Researcher: What surface does this nanobody cover on the Moraxella PIN domain-containing protein? Here are the sequences.

Target: MNKSCFFDSNILIYAMSDDYPKNQIAQELLNTHHVVISTQVINEFCNVMIKKRYVDFDKLTYIISAFANDYDILTVDTKLAIHALNIKAKYHYSYWDSLMIACALQSNTPILYSEDMHHNHIIENKLTIINPFYKENP

Starting nanobody: QVQLVEYGGGSVQAGGYLRLSCVASGSTFSFLVMGWYRQAPGKERELVASINILGFANYADSVKGRFTISRDNAKNTVYLQMNSLKPEDTAVYYCAARELLGLDYDYWGQGTQVTVSS

This is the structural model for those sequences.
């Protein structure tokens, strides 16, 4: 049974890109886990895809529909925004990163995969933030 | 349902080139991830190259720099340009297709033989 994990928007973007080897790493993660994301992730994905002009709108609509069919998507609401402010105050991430963390906590996933946050940071003894592209240099 | 037919297989000397094509029918081709697999005698079928709905390609390490996958959505066709062919490229080459988020390739062609002689 695949483990449920929360994914940042960049993981979805890499999986659709030609940015080797991050694209293959992202694809493998998405194929071997039960994927949980939020509507923030959907909006960030759409914004990047539109700005980079990777796709016309019918393909973008098709992609978002496929995410909705196959993935668990958490809707961001006011209670999550307030939780994000508490996370920001305690852990000092940006608001948008704190909202991502709040959503991952709400979804009860043990792992948040993200390139842009502190690798191996444990939040509330419940959530581990993992950068799947992290390379430890001695 | 998607039906896939491969063309362009044959015999060529080492260092030569071939271009495979695969024509899809009965589907919305532009929304499928397309791939080329190969199977040599006594070996497992292996992915050679794939191309997603945005046109971005992935390659097996053994063919990177020598093979190029491309697609023409207007013609419902995917191509594999094979350059600098080696005897180890000898195999049956299969065209395959899957849904965007599908884990497995569900649609397969019958295959076309590529033979590279030294």
């Amino acid at each position: 049974m695949n483990k449920s994990c929360f994914f940042d928007s960049n993981i979805l973007i890499y999986a659709m890109s030609d940015d080797y080897p991050k694209n293959q790493i992202a694809q493998e993660l998405l194929n071997t886990h039960h994927v949980v994301i939020s509507t923030q992730v959907i909006n960030e994905f759409c914004n990047v895809m539109i700005k980079k002009r990777y796709v016309d709108f019918d393909k973008l609509t098709y992609i978002i529909s496929a995410f909705a069919n196959d993935y668990d998507i958490l809707t961001v609401d006011t209670k999550l925004a307030i939780h994000a402010l508490n996370i920001k105050a305690k852990y000092h991430y940006s608001y948008w990163d704190s909202l991502m963390i709040a959503c991952a906590l709400q979804s009860n996933t043990p792992i948040l995969y993200s390139e842009d946050m502190h690798h191996n940071h444990i939040i509330e003894n419940k959530l581990t933030i993992i950068n799947p592209f992290y390379k430890e240099n001695p | 349902q998607v039906q896939l037919v491969e063309y362009g297989g044959g015999s060529v000397q080492a260092g030569g080139y071939l271009r495979l094509s695969c024509v899809a029918s009965g589907s919305t081709f532009s929304f499928l991830v397309m791939g080329w697999y190969r199977q040599a005698p006594g070996k497992e079928r292996e992915l050679v190259a794939s191309i997603n709905i945005l046109g971005f390609a992935n390659y097996a390490d053994s063919v990177k720099g020598r093979f190029t996958i491309s697609r023409d959505n207007a013609k419902n066709t995917v191509y594999l340009q094979m350059n600098s062919l080696k005897p180890e490229d000898t195999a049956v080459y299969y065209c395959a297709a899957r849904e965007l988020l599908g884990l497995d390739y569900d649609y397969w062609g019958q295959g076309t033989q590529v033979t590279v002689s030294s």

Modeller: A mostly helical patch, with hydrophobic target residues Met16, Ile63 and Phe67 alongside polar Ser17, Asp18 and Gln27. Numbering runs sequentially along each chain, without an antibody scheme. All structures and outcomes here are computed rather than measured, and may be mistaken.

Researcher: The first trial is I53L+L103A. Binder Ile53, in CDR2, touches target Ile63 and hydrogen-bonds through its backbone to Lys59; Leu103, in CDR3, meets target Asn31. What happens?

Modeller: Predicted binding is stronger, making this the current lead. Leu53 rests against target Lys59 and Ile63 without that bond, and Ala103 only grazes Asn31. These contacts don't explain the gain.

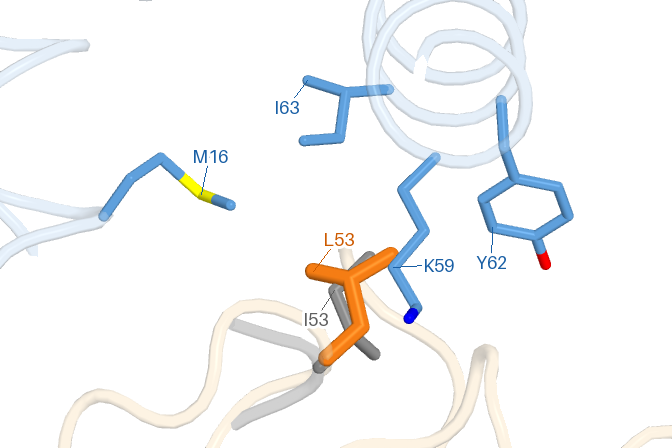
I53L beside target Lys59 and Ile63, with the old side chain gray, the new orange and target residues blue. Only one of the repeated predictions is pictured each time, with dashes for its possible hydrogen bonds; the text goes by what most predictions agree on, which may be fewer bonds.

Researcher: And L101V+A103V? Binder Leu101 lies against target Ala66, Phe67, Asp70 and Tyr71, while Ala103 skims target Asn31.

Modeller: The pair is computed to be very unfavorable, with no reliable placement on the target. Valine may be too short to replace Leu101.

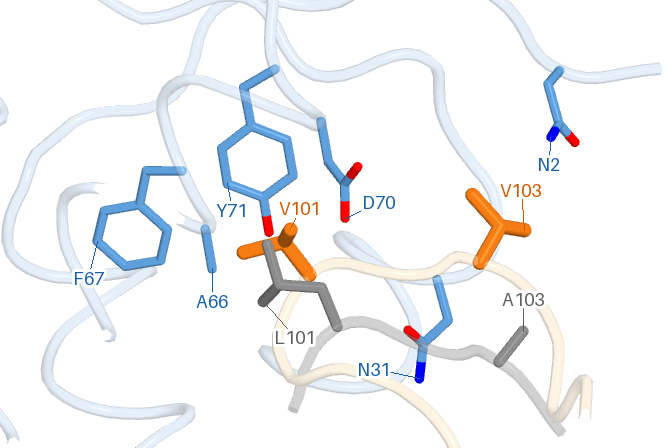
L101V+A103V near target Asn31, Phe67 and Tyr71.

Researcher: What about L53I+L100I? Leu53 touches target Lys59 and Ile63; Leu100 covers target Met16, Tyr62 and Ile63.

Modeller: Predicted binding is essentially unchanged, so the lead stays. Ile53 regains its backbone bond, Ile100 trades target Met16 for Ala66, and Ala103 settles against target Asn31. Both swapped sites seem to tolerate either isomer.

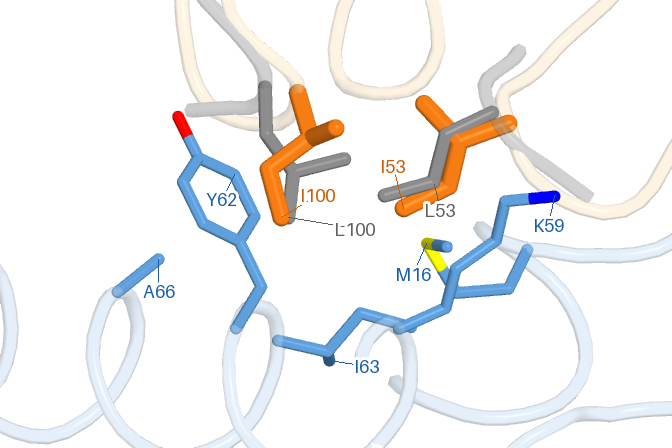
L53I+L100I among target Met16, Lys59 and Ile63.

Researcher: L53Q+Y59F changes that same leucine, plus binder Tyr59, which brushes target Gln24.

Modeller: Predicted binding is much weaker, and the binder's position becomes uncertain. Polar glutamine may suit target Ile63 poorly, though losing the tyrosine hydroxyl could also matter.

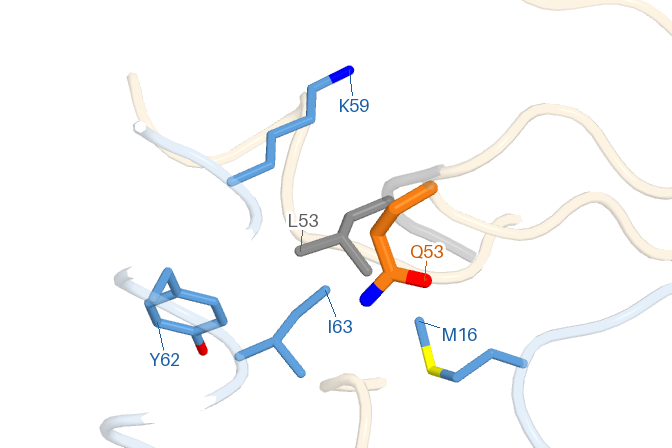
L53Q near target Lys59, Tyr62 and Ile63.

Researcher: How does F31M+F56V+L101Y fare? Phe31, in CDR1, meets target Lys59 and Tyr62; Phe56 covers target Ser17 and Asp18; Leu101 occupies the target's Phe67 patch.

Modeller: It is computed to be strongly unfavorable, and no dependable complex emerges. Tyrosine might crowd that patch, but two aromatic contacts are replaced at once.

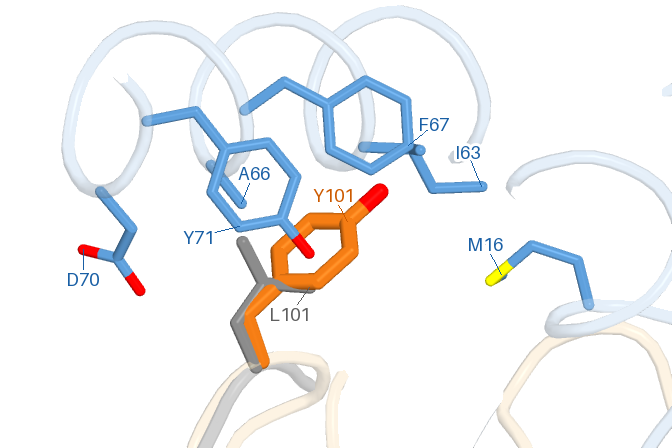
L101Y laid onto the earlier design's pose, near target Phe67 and Tyr71.

Researcher: And F56S+N58Q? Phe56 lies on the target's Ser17 and Asp18 loop, and Asn58 hydrogen-bonds to target Asn23.

Modeller: This is computed to be favorable and becomes the current lead. Ser56 keeps the loop contacts and hydrogen-bonds to the backbone of target Met16, while Gln58 bonds to target Gln27 instead. A small hydroxyl and a longer amide plausibly suit this polar area, though neither is tested alone.

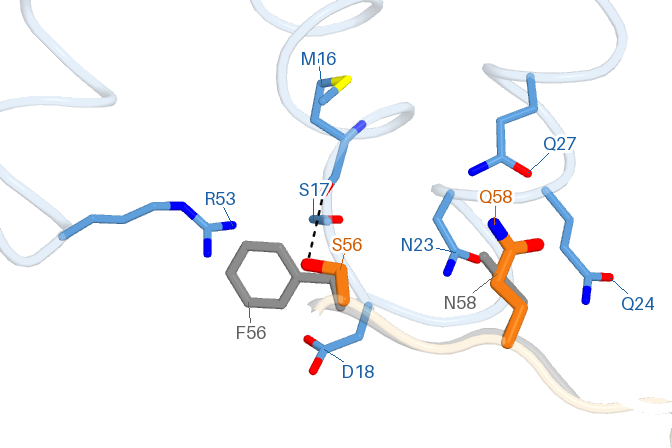
F56S+N58Q with target Met16, Ser17, Asn23 and Gln27.

Researcher: Next is L53I+R98G+L101F. Leu53 now touches target Lys59, Tyr62 and Ile63, binder Arg98 has no consistent partner, and Leu101 holds its patch.

Modeller: Predicted binding is far weaker, with no trustworthy arrangement. Ile53 was tolerated earlier, so suspicion falls on phenylalanine's bulk or on glycine loosening CDR3.

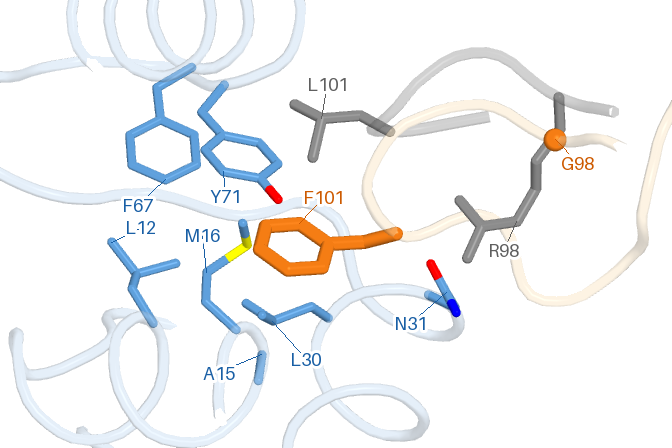
R98G+L101F with target Met16, Phe67 and Tyr71.

Researcher: What of S30R+L54F? Ser30 hardly reaches target Lys59, while Leu54 nestles among target Met16, Met49 and Ile63.

Modeller: Together they are computed to be highly unfavorable, leaving the binding geometry unresolved. A rigid ring may not fit leucine's space, or arginine may repel target Lys59.

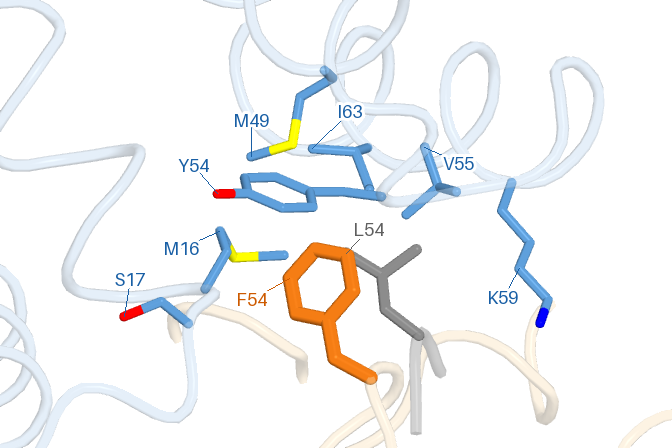
L54F among target Met16, Met49 and Ile63.

Researcher: Then L53M+S56R? Leu53 contacts the target helix around Tyr62, and Ser56 bonds to target Met16.

Modeller: Much weaker predicted binding results, without a credible placement. Arginine may be too bulky beside the loop, despite the target's acidic Asp18, but its effect can't be separated from methionine's.

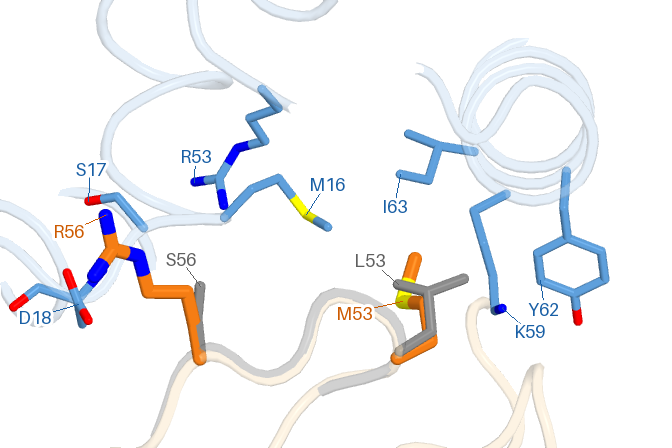
L53M+S56R laid onto the earlier design's pose, near target Asp18 and Lys59.

Researcher: Consider F31Y+S56M+A57T. Phe31 touches target Lys59 and Tyr62, Ser56 holds its bond beside the loop, and Ala57 grazes target Asp18.

Modeller: Predicted binding is stronger, and all three swaps enter the current lead. Tyr31 and Thr57 keep their predecessors' contacts. Met56 loses the bond but spans target Ser17, Asp18 and Tyr54. Gln58 adds a bond to target Gln24, and Ala103 closes on target Asn31. Methionine's flexible reach may help, though no swap is isolated.

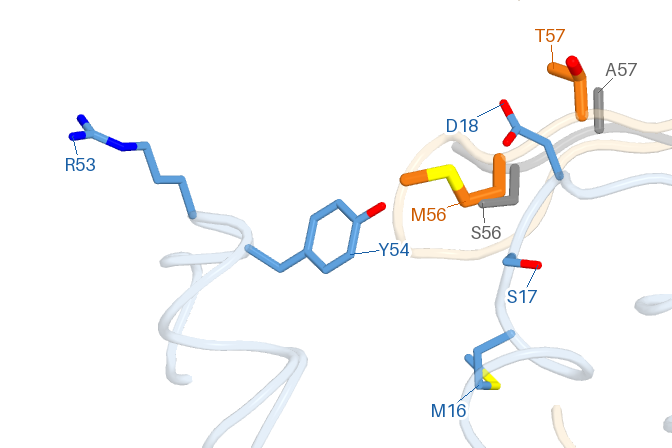
S56M+A57T beside target Ser17, Asp18 and Tyr54.

Researcher: And Q58N+L101F+A103S? Gln58 bonds to target Gln24 and Gln27, Leu101 sits on its patch, and Ala103 touches target Asn31.

Modeller: That combination is computed to be very unfavorable. Asn58 loses both bonds, Phe101 loses target Tyr71, and Ser103 scarcely meets target Asn31. The shorter amide probably lacks reach, and the ring may fit less well than leucine.

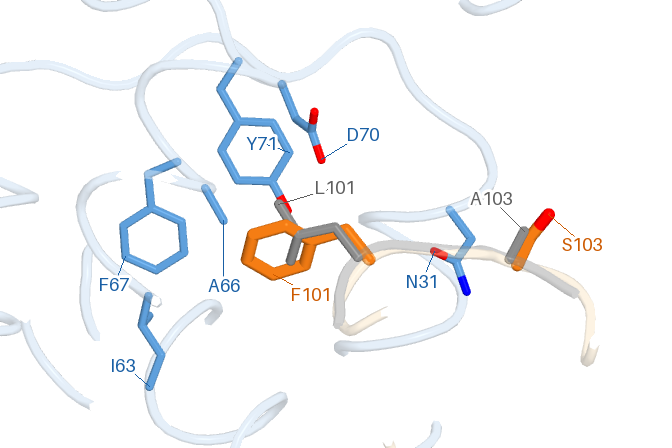
L101F+A103S near target Asn31, Phe67 and Tyr71.

Researcher: What about N52Y+L53R+L101I? Asn52 hydrogen-bonds to the backbone of target Met16, Leu53 meets target Lys59 and Ile63, and Leu101 is placed as before.

Modeller: Predicted binding is far weaker, and the contacts can't be read reliably. Losing the amide, putting positive charge beside target Lys59 or reshaping Leu101 could each contribute.

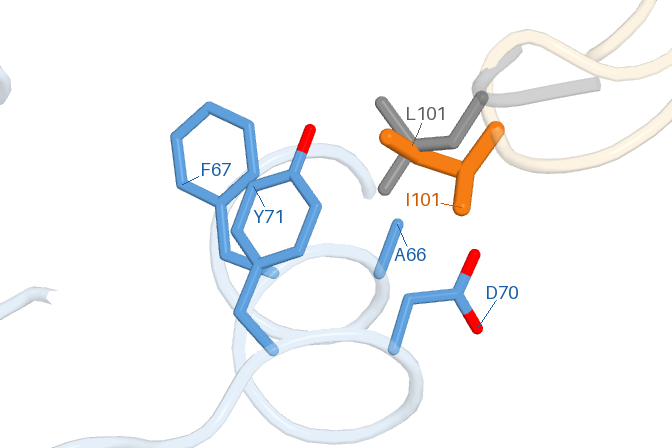
L101I laid onto the earlier design's pose, near target Ala66, Phe67 and Tyr71.

Researcher: How about M56S+G102M? Met56 spans the target loop and Tyr54; Gly102 just brushes target Asn31.

Modeller: The change is computed to be about neutral, so the lead stands. Ser56 recovers its bond to target Met16 but leaves Asp18 and Tyr54, and Met102 finds no lasting partner. Binder Glu99 gains a bond to target Tyr62 as Gln58 loses target Gln24. These exchanges may cancel.

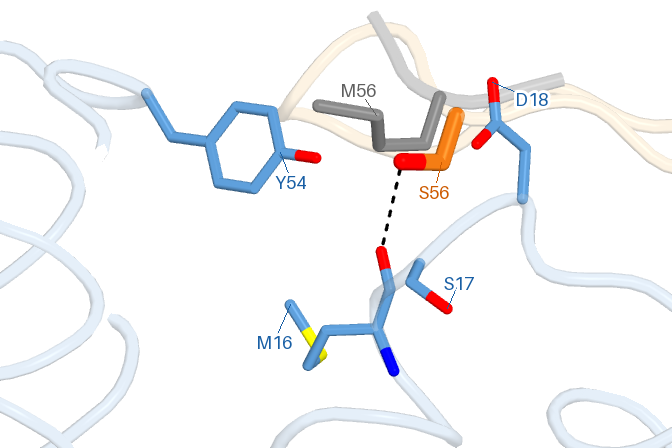
M56S beside target Met16, Ser17 and Tyr54.

Researcher: M56Y+A103S replaces that same methionine and the alanine against target Asn31.

Modeller: Predicted binding is weaker. Tyr56 touches target Met16, Ser17 and Asp18 but misses Tyr54, while Ser103 keeps target Asn31. Glu99 again bonds to target Tyr62, and Gln58 loses target Gln24. The ring may shift CDR2 unhelpfully.

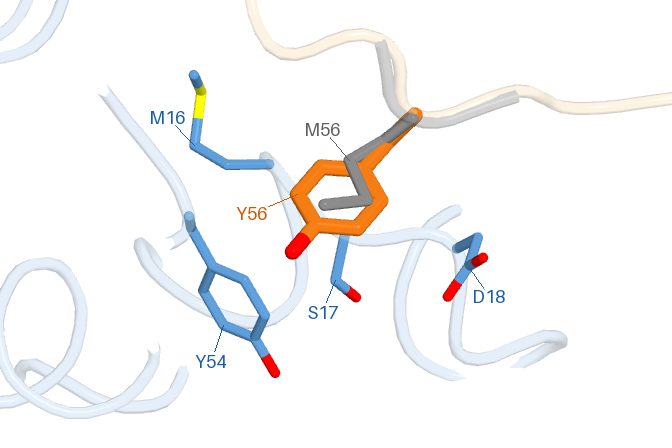
M56Y near target Met16, Asp18 and Tyr54.

Researcher: And L53I+M56F, with Leu53 on target Lys59 and Ile63, and Met56 on target Ser17, Asp18 and Tyr54?

Modeller: It is computed to be unfavorable. Phe56 keeps those partners, Ile53 regains its backbone bond and Leu54 adds target Met49, yet Gln58 loses target Gln24. The neutral M56S+G102M lost that bond too, so contacts alone don't explain the decline.

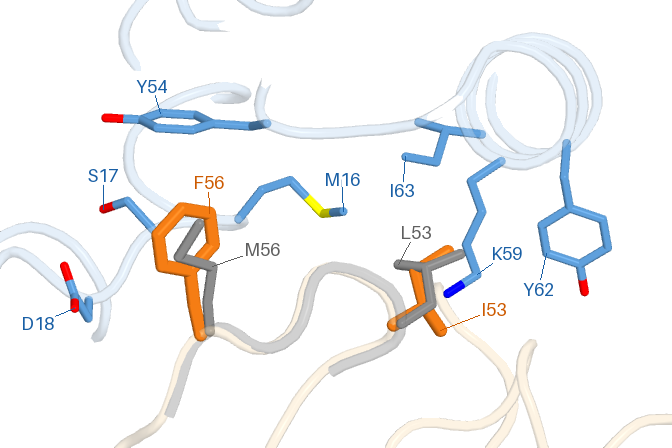
L53I+M56F with target Asp18, Tyr54 and Lys59.

Researcher: What does S30P+Y31L+L54G do? Ser30 skims target Lys59, Tyr31 rests on target Lys59 and Tyr62, and Leu54 on target Met16 and Ile63.

Modeller: It leaves predicted binding much weaker, with no well-defined complex. Glycine removes a hydrophobic side chain, while proline and the lost ring may disturb CDR1.

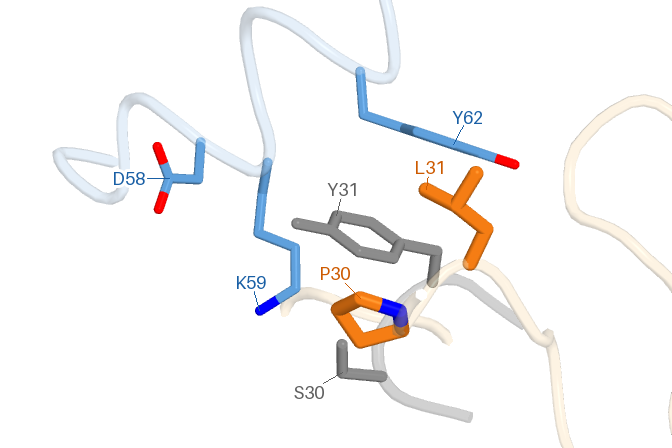
S30P+Y31L laid onto the earlier design's pose, near target Asp58, Lys59 and Tyr62.

Researcher: Which design comes out best overall?

Modeller: The one carrying F31Y+I53L+F56M+A57T+N58Q+L103A. Its predicted binding is much stronger than the start's, with moderate confidence in the interface.

Final nanobody: QVQLVEYGGGSVQAGGYLRLSCVASGSTFSYLVMGWYRQAPGKERELVASINLLGMTQYADSVKGRFTISRDNAKNTVYLQMNSLKPEDTAVYYCAARELLGADYDYWGQGTQVTVSS

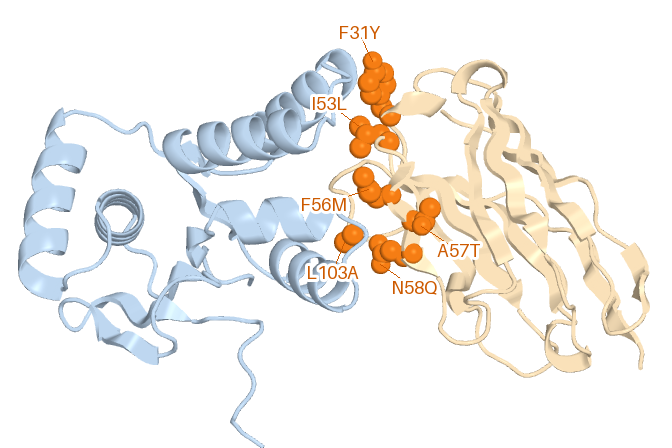
The final complex, target pale blue and binder pale orange, with side chains that differ from the start as orange spheres.

Researcher: So what does this target want from a binder?

Modeller: The predictions favor an aliphatic center: binder Leu53, Leu54 and Leu100 around target Ile63, and Leu101 against target Phe67 and Tyr71. Isoleucine appears tolerable at 53 and 100. Around that, they favor an aromatic at 31 against target Tyr62, Asn52 bonding to the target backbone, Gln58 reaching target Gln24 and Gln27, flexible methionine or perhaps serine at 56, and a small alanine at 103.

Swaps always came in groups, so the cautions are inferences. The predictions argue against replacing Leu101 or Leu54, putting polar or charged residues at 53, and placing rings or arginine at 56.